# Reading a minibinder interface on a bacterial phosphoesterase

The starting design is a 94-residue minibinder that lays its third strand alongside a strand of the target, a phosphoesterase from the Terrabacteria group.

Target: MKIVIVSDSHGNREILEKIVLQNPSANIFLHAGDSGLCKLEISPYVSVKGNCDYESDFPDKLIIKTPYGNLYMTHGNRLYEINSHTLEKNNAKIFVFGHTHQHLVEKIDDCYIFNPGSVSLPRDGTNGTYLVLDITSDDVSYKFIYL

Starting binder: QSAMDGLSMVAVATEDGLVIALRIGSASVWVEYDYDEIASARLEIDEDEYSIVVVPLETGAILRFSAARSENEGNLDEVDEAMSDVAEYLRRNR

Structure prediction before any mutation:
């Protein structure tokens, strides 16, 4: 199962469209919030609401079924700490957030925590990043794509 | 203005809350609401689509989850039953 995850694009529709064209085999495109776009403009991305998405009616959170377990996604503008308790509370094997504009991967036991970073306004010393996941029942293969 | 559009959509009222499940492309996607997180949930039926409309207590936003009617007429009774169950729970526990 292949998942492409972007975040914090802040109105840059062009880069979101380019990423879709670069990933024709993806099963789903996810946006972790702060797109500055409406549902029609962000298609085919499935998005959660970020702190700057005041005009959009995106949900605050969503869950994706994967062969490895549940992927839980939220923007993370109200999270002070992400740890094993956060994963247990949400019954998730994969947790995805945005907000910080800093790409991140952590593994706690068999659970993963990701931030794709920002495609347009990075705060991690890159020119921008997004995340590609290849998920099986036994493994979460991940790659950060640098823009 | 839909928060999320699916190829198909179902809903389940559980002991703990409302589950809305959608088929988006080849992926299974769902959202979960505890009963204490929502002010209301209802089914809306238009010419071409049906929608589950959720109003969260914290924000009062209108969240709309939609699917096309023409390929999903069999799901409407189940969604309507789930909305009735949610409404009954909220009425009893407020």

All structures and changes in binding here are computed, not measured.

Binder Ser28 and Trp30 make backbone hydrogen bonds with target Lys65 and Ile63. Nearby, binder Met4, Ile24 and Phe65 pack against a patch formed by target Val46 and Pro59. Binder Asp5, Glu37 and Glu58 form salt bridges with target Lys39, Lys61 and Arg78, respectively.

Each step makes substitutions in the binder and compares the result with the baseline, the best design so far.

## Ser2Gly and Ala3Leu

Q: For binding to the target, is the Ser2Gly, Ala3Leu variant an upgrade or a downgrade?

A: A predicted downgrade, so neither is kept. Loop position 2 only grazes target Lys39 either way. Ala3 rests on target Phe58, whereas Leu3 meets Pro59, and binder Trp30 loses target Ile64. The larger leucine may shift the fit, though glycine could share the blame.

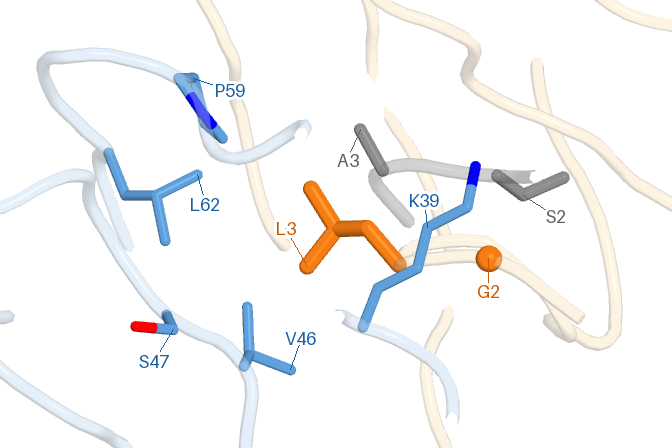
Ser2Gly and Ala3Leu near target Lys39 and Pro59, with old side chains gray and overlaid on the new pose, new ones orange and target residues blue. Each close-up shows one of several predicted models, with close polar atoms joined by dashes; the text goes by what most predictions agree on, which may be fewer bonds.

## Ala3Glu

Q: How does Ala3Glu change binding?

A: It is predicted to erode binding severely, and Ala3 stays. The variant has no reliable placement on the target. A small nonpolar side chain probably suits target Phe58 better than a long acid, especially with target Asp57 next door.

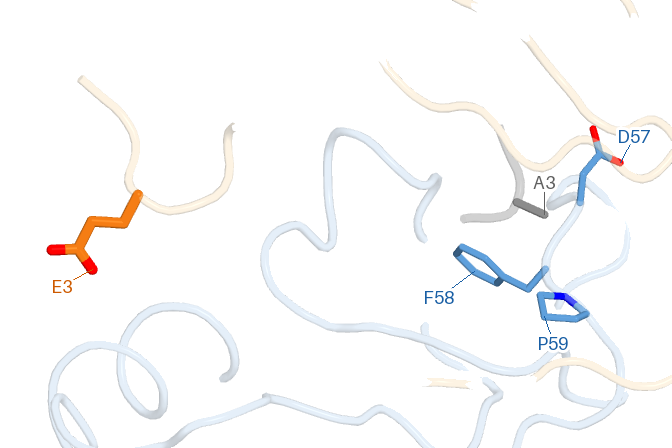
Ala3Glu overlaid on the baseline pose, beside target Asp57, Phe58 and Pro59.

## Trp30Leu

Q: After Trp30Leu, does the binder bind more or less avidly?

A: Far less avidly, the prediction says, and the substitution is dropped. From the pairing strand, Trp30 spreads across target Ile63, Ile64, Lys65 and Asn70. With leucine, no convincing complex emerges. Perhaps it gives up that broad contact without offering anything in return.

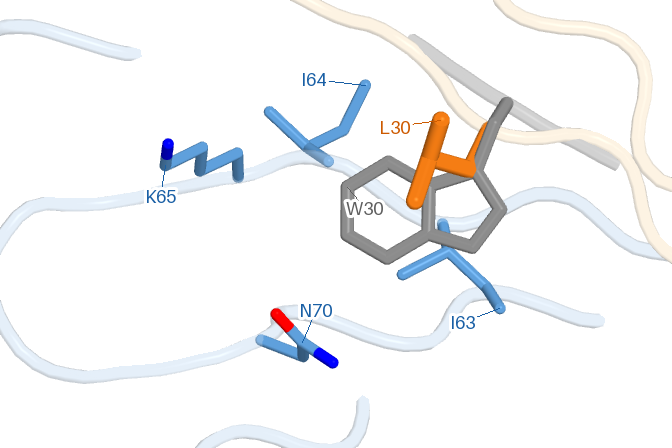
Trp30Leu overlaid on the baseline pose, with target Ile63, Ile64, Lys65 and Asn70.

## Gln1Leu and Val31Glu

Q: Is Gln1Leu with Val31Glu an upgrade or a downgrade?

A: A large predicted downgrade, with an uncertain pose, and both are discarded. Gln1 only brushes target Asp57, while Val31 sits in the pairing strand against target Leu62. Putting charge on that hydrophobic contact is the likelier culprit, but the two are not tested apart.

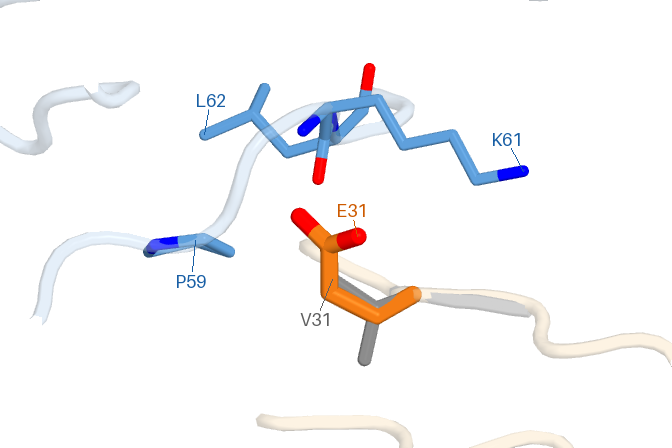
Val31Glu overlaid on the baseline pose, near target Pro59, Lys61 and Leu62.

## Leu63Gln

Q: What does Leu63Gln do to binding?

A: It boosts predicted binding and joins the baseline. In the binder's sixth strand, Leu63 leans on target Asp57, an awkward partner for a greasy side chain. Gln63 instead hydrogen bonds to the backbone of target Phe58. That polar match apparently outweighs losing some of binder Trp30's packing and the binder Glu37 salt bridge.

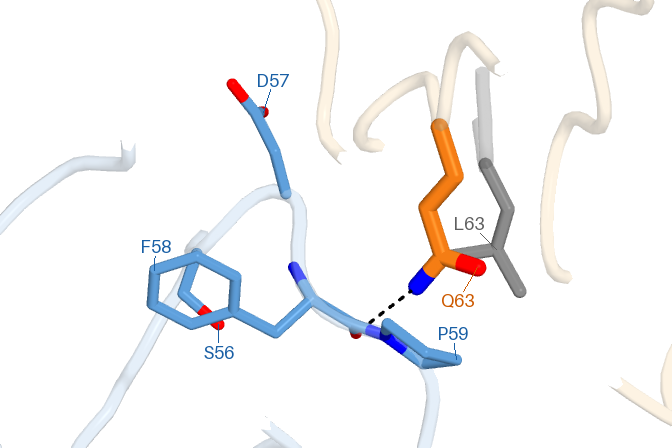
Leu63Gln beside the target stretch from Ser56 to Pro59.

## Gln63Glu

Q: Does Gln63Glu make the binder more or less avid?

A: Much less avid in the model, so Gln63 remains. The variant finds no dependable pose. Glutamate has nearly the same shape, but lacks the amide's hydrogen bond donor and may be repelled by target Asp57.

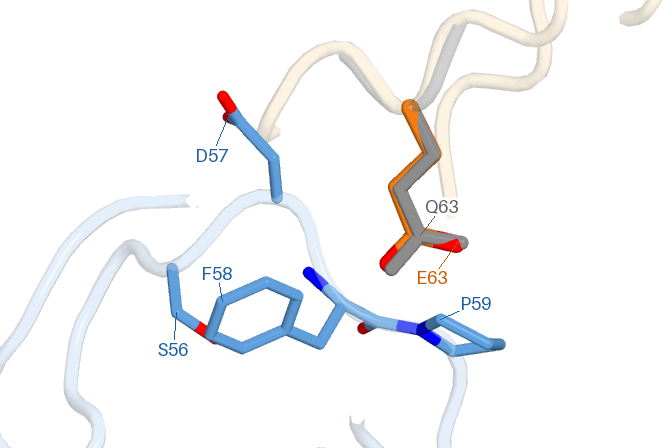
Gln63Glu overlaid on the baseline pose, beside target Asp57 and Phe58.

## Ala61Ser and Glu81Arg

Q: Do Ala61Ser and Glu81Arg add up to an upgrade or a downgrade?

A: A computed upgrade, and both carry forward. Neither loop position 61 nor helix position 81 holds a steady target contact, before or after. Binder Ser28 and Trp30 gain packing on target Lys65, but the contacts do not reveal why, or which substitution matters.

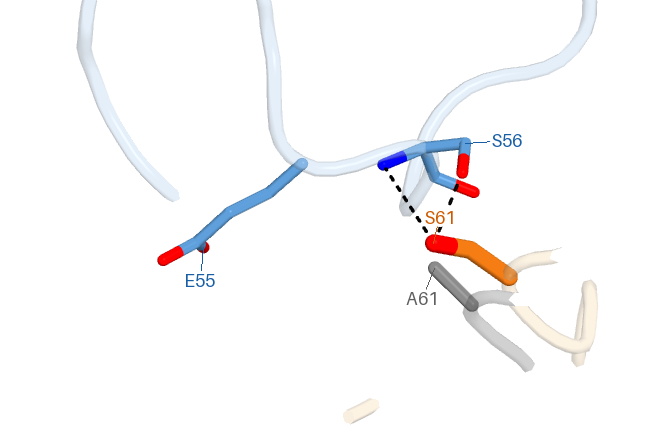
Ala61Ser with target Glu55 and Ser56.

## Ser2Thr

Q: How does Ser2Thr affect binding?

A: It leaves predicted binding about as it is, and Ser2 stays. Both side chains just skim target Lys39, so the extra methyl group seems to have little to do.

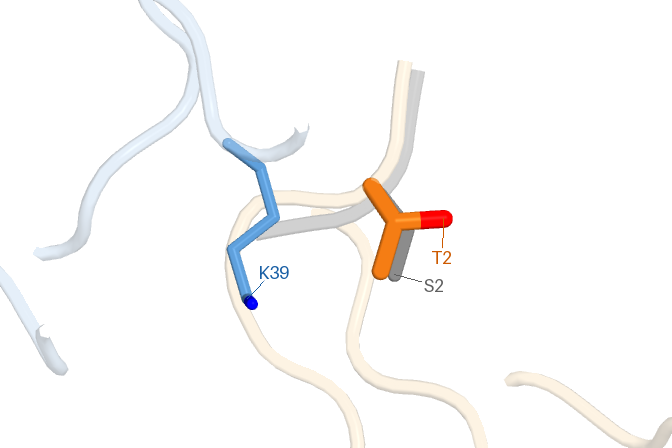
Ser2Thr near target Lys39.

## Ala27Val and Trp30Glu

Q: With Ala27Val and Trp30Glu, is binding more or less avid?

A: More avid, by the prediction, and both enter the baseline. Val27 keeps alanine's contact with target Ile28 and adds target Asn27. Glu30 preserves the backbone bond to target Ile63 and the packing on target Lys65, and adds a salt bridge to that lysine, something leucine could not supply.

Binder Phe65 also gains packing on target Pro59 as binder Met4 loses it. Either substitution, or both, could be behind the improvement.

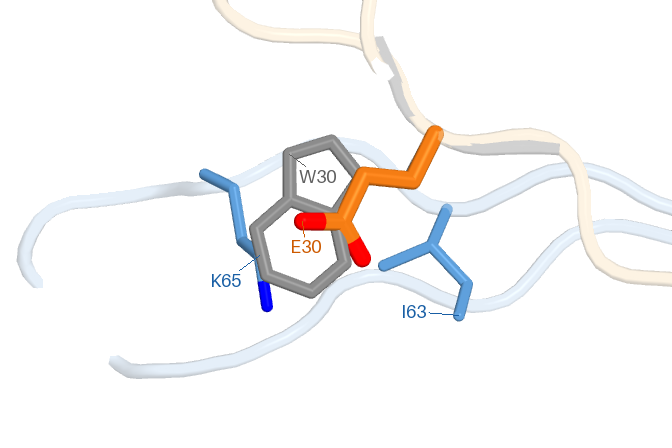
Trp30Glu with target Ile63 and Lys65.

## Glu32Pro

Q: Is Glu32Pro an upgrade or a downgrade?

A: A predicted upgrade, and it becomes part of the baseline. Glu32 packs on target Ile63, while Pro32 touches both Ile63 and Lys61. Binder Met4 regains target Pro59, although binder Ser26 loses its hydrogen bond to target Asn27. The ring plausibly adds nonpolar contact and stiffens this end of the pairing strand.

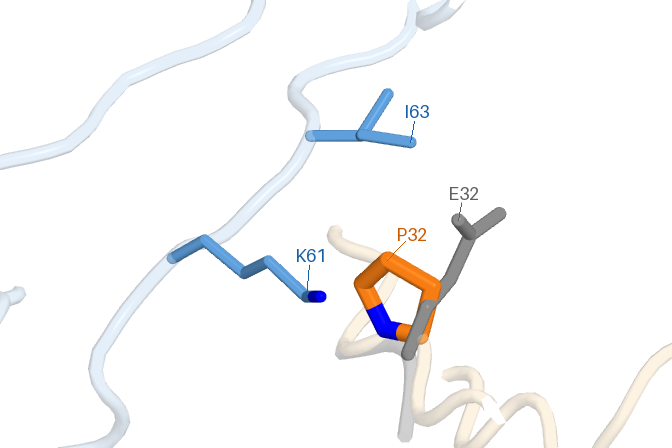
Glu32Pro with target Lys61 and Ile63.

## Gln63Asn

Q: How does Gln63Asn change binding?

A: Computed binding holds about level, so Gln63 is retained. Asn63 still bonds to the backbone of target Phe58, adds a bond to that of Asp57 and packs on Pro59. The extra contacts bring no clear gain, suggesting that a neutral amide matters more than its length.

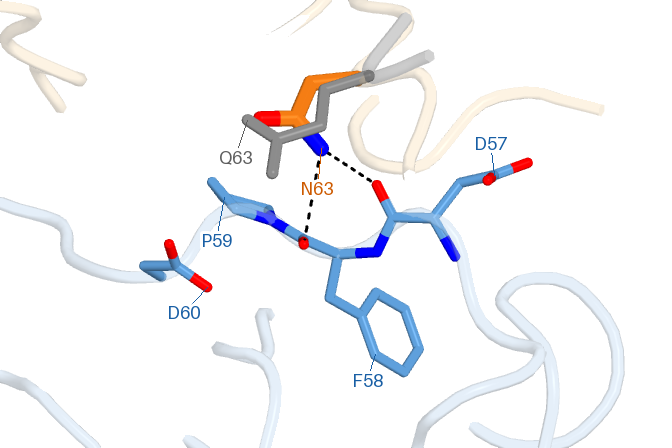
Gln63Asn beside the target loop from Asp57 to Asp60.

## Val29Trp

Q: After Val29Trp, does the binder hold on more or less avidly?

A: Far less avidly, according to the model, and Val29 stays. Valine packs on target Ile64, while tryptophan also reaches target Ile28 and Val46. Binder Ile24 loses target Val46, Met4 loses target Pro59, and the Glu58 salt bridge disappears. Despite new hydrogen bonds elsewhere, the bulky ring seems to push its neighbors out of place.

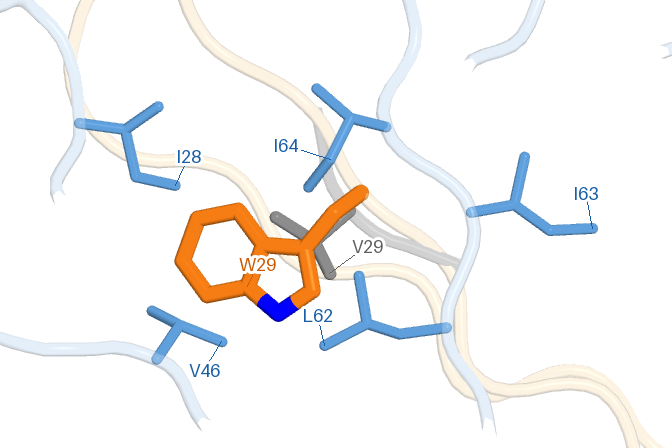
Val29Trp among target Ile28, Val46 and Ile64.

## Gln1Ile

Q: Does Gln1Ile upgrade or downgrade the binder?

A: It downgrades predicted binding and is set aside. Gln1's faint touch on target Asp57 vanishes, and binder Met4 comes off target Val46 and Pro59. Binder Gln63 trades its bond to target Phe58 for contacts with Pro59 and Asp60. Those losses may explain the decline, though why the terminal residue triggers them is unclear.

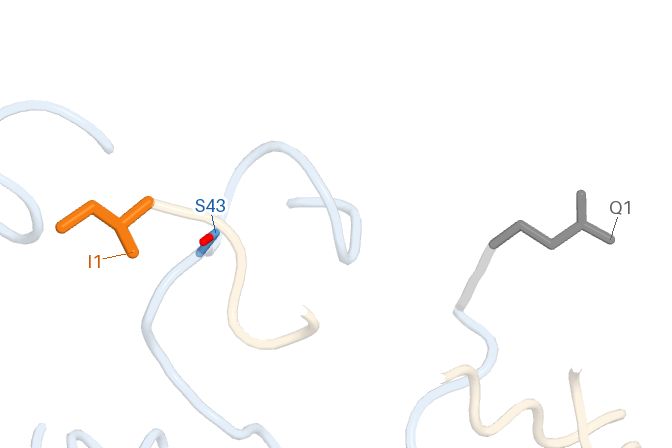
Gln1Ile near target Ser43, with the old binder overlaid on the new pose.

## Glu58Gln

Q: What does Glu58Gln do to binding?

A: Predicted binding is essentially unchanged, and the baseline keeps Glu58. Neutralizing this loop residue removes the salt bridge to target Arg78, while binder Ser26 and Ser61 pick up hydrogen bonds to the target. Either the bridge contributes little or those bonds compensate.

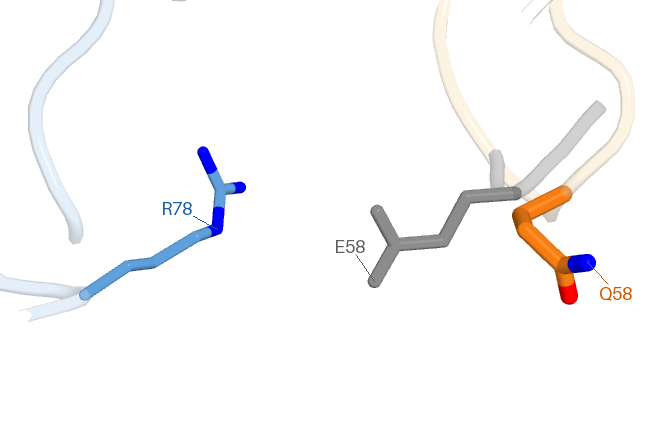
Glu58Gln with target Arg78.

## Ser28Asn

Q: Is the Ser28Asn variant more or less avid?

A: Apparently neither; modelled binding looks unchanged, and Ser28 stays. Both residues pack on target Lys65 and pair with its backbone. A main-chain bond probably cares little about this side chain.

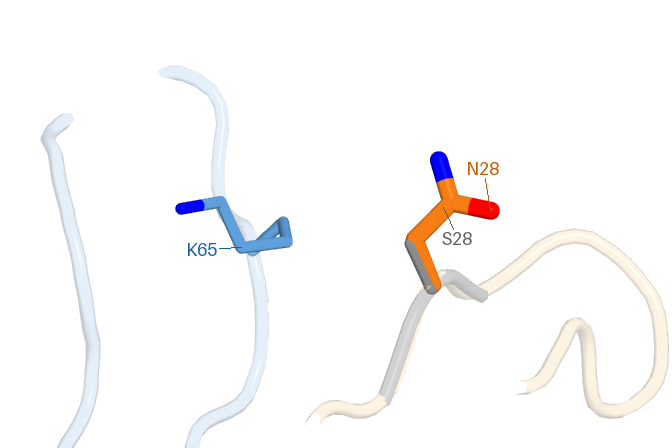
Ser28Asn with target Lys65.

## Ser28Pro

Q: Is Ser28Pro an upgrade or a downgrade?

A: Neither; it is a predicted sideways move and is not adopted. The packing and backbone bond with target Lys65 survive, though binder Glu58 loses its salt bridge. Proline has no backbone NH to donate, so the bond presumably uses its carbonyl oxygen.

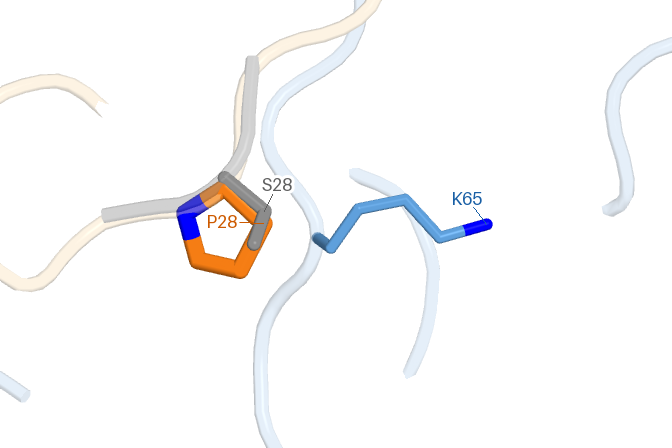
Ser28Pro with target Lys65.

## Val27Gly

Q: How does Val27Gly alter binding?

A: It sharply erodes predicted binding, so Val27 remains. Glycine loses target Ile28 and hardly reaches target Asn27. Binder Ser28 also loses its backbone bond and packing with target Lys65. Removing the side chain and adding flexibility likely frays this end of the strand pairing.

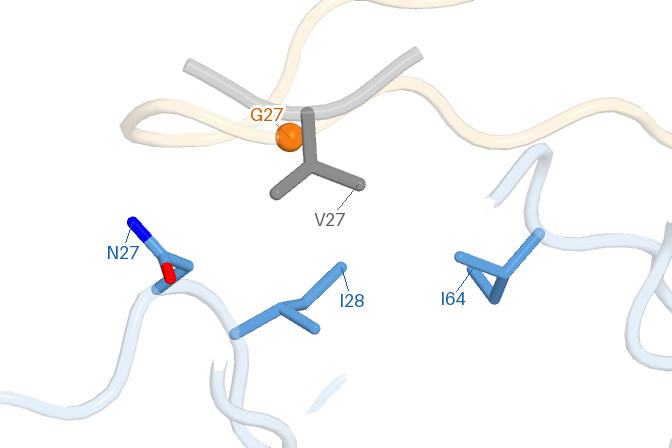
Val27Gly with target Asn27, Ile28 and Ile64.

## Ser2Gly and Val27Leu

Q: After Ser2Gly and Val27Leu, is binding more or less avid?

A: Less avid in the prediction, and neither is kept. Gly2 only grazes target Lys39 and Asp57. Leu27 retains valine's contacts and adds target Met1, but binder Met4 and Phe65 both leave target Pro59. The longer leucine may tilt the binder, although Ser2Gly, present in an earlier decline too, could be responsible.

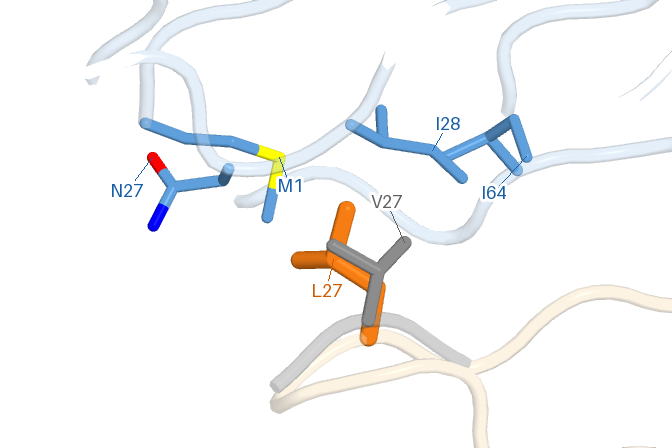
Val27Leu with target Met1, Asn27, Ile28 and Ile64.

## The final design

The best design overall is the one reached with Glu32Pro. It carries Ala27Val, Trp30Glu, Glu32Pro, Ala61Ser, Leu63Gln and Glu81Arg. Its modelled interface is confident, and its predicted binding is far better than the starting design's.

Final binder: QSAMDGLSMVAVATEDGLVIALRIGSVSVEVPYDYDEIASARLEIDEDEYSIVVVPLETGSIQRFSAARSENEGNLDEVDRAMSDVAEYLRRNR

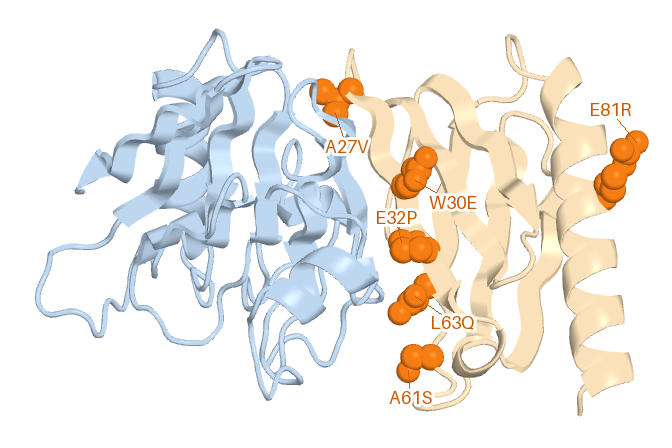
The final complex, with the target pale blue, the binder pale orange and the side chains that differ from the start as orange spheres.

## What this target wants

The predictions favor a binder strand paired with the backbone of target Ile63 and Lys65. Along that strand, they favor compact nonpolar side chains: valine at binder positions 27, 29 and 31, and proline at 32. Position 28 tolerates serine, asparagine or proline. Glutamate at 30 complements target Lys65, though its benefit appears only together with Val27.

Beside the strand, the favored designs cover target Val46 and Pro59 with binder Met4, Ile24 and Phe65, and offer the backbone of target Phe58 a neutral amide from binder position 63. Binder Asp5 and Glu37 pair with target lysines but are untested, while the Glu58 salt bridge looks dispensable.

The predictions argue against acids at binder positions 3 and 63, and probably 31. They also disfavor isoleucine at 1, glycine at 27, tryptophan at 29 and leucine at 30. A larger side chain that touches more of the target is no bargain if its neighbors lose their grip.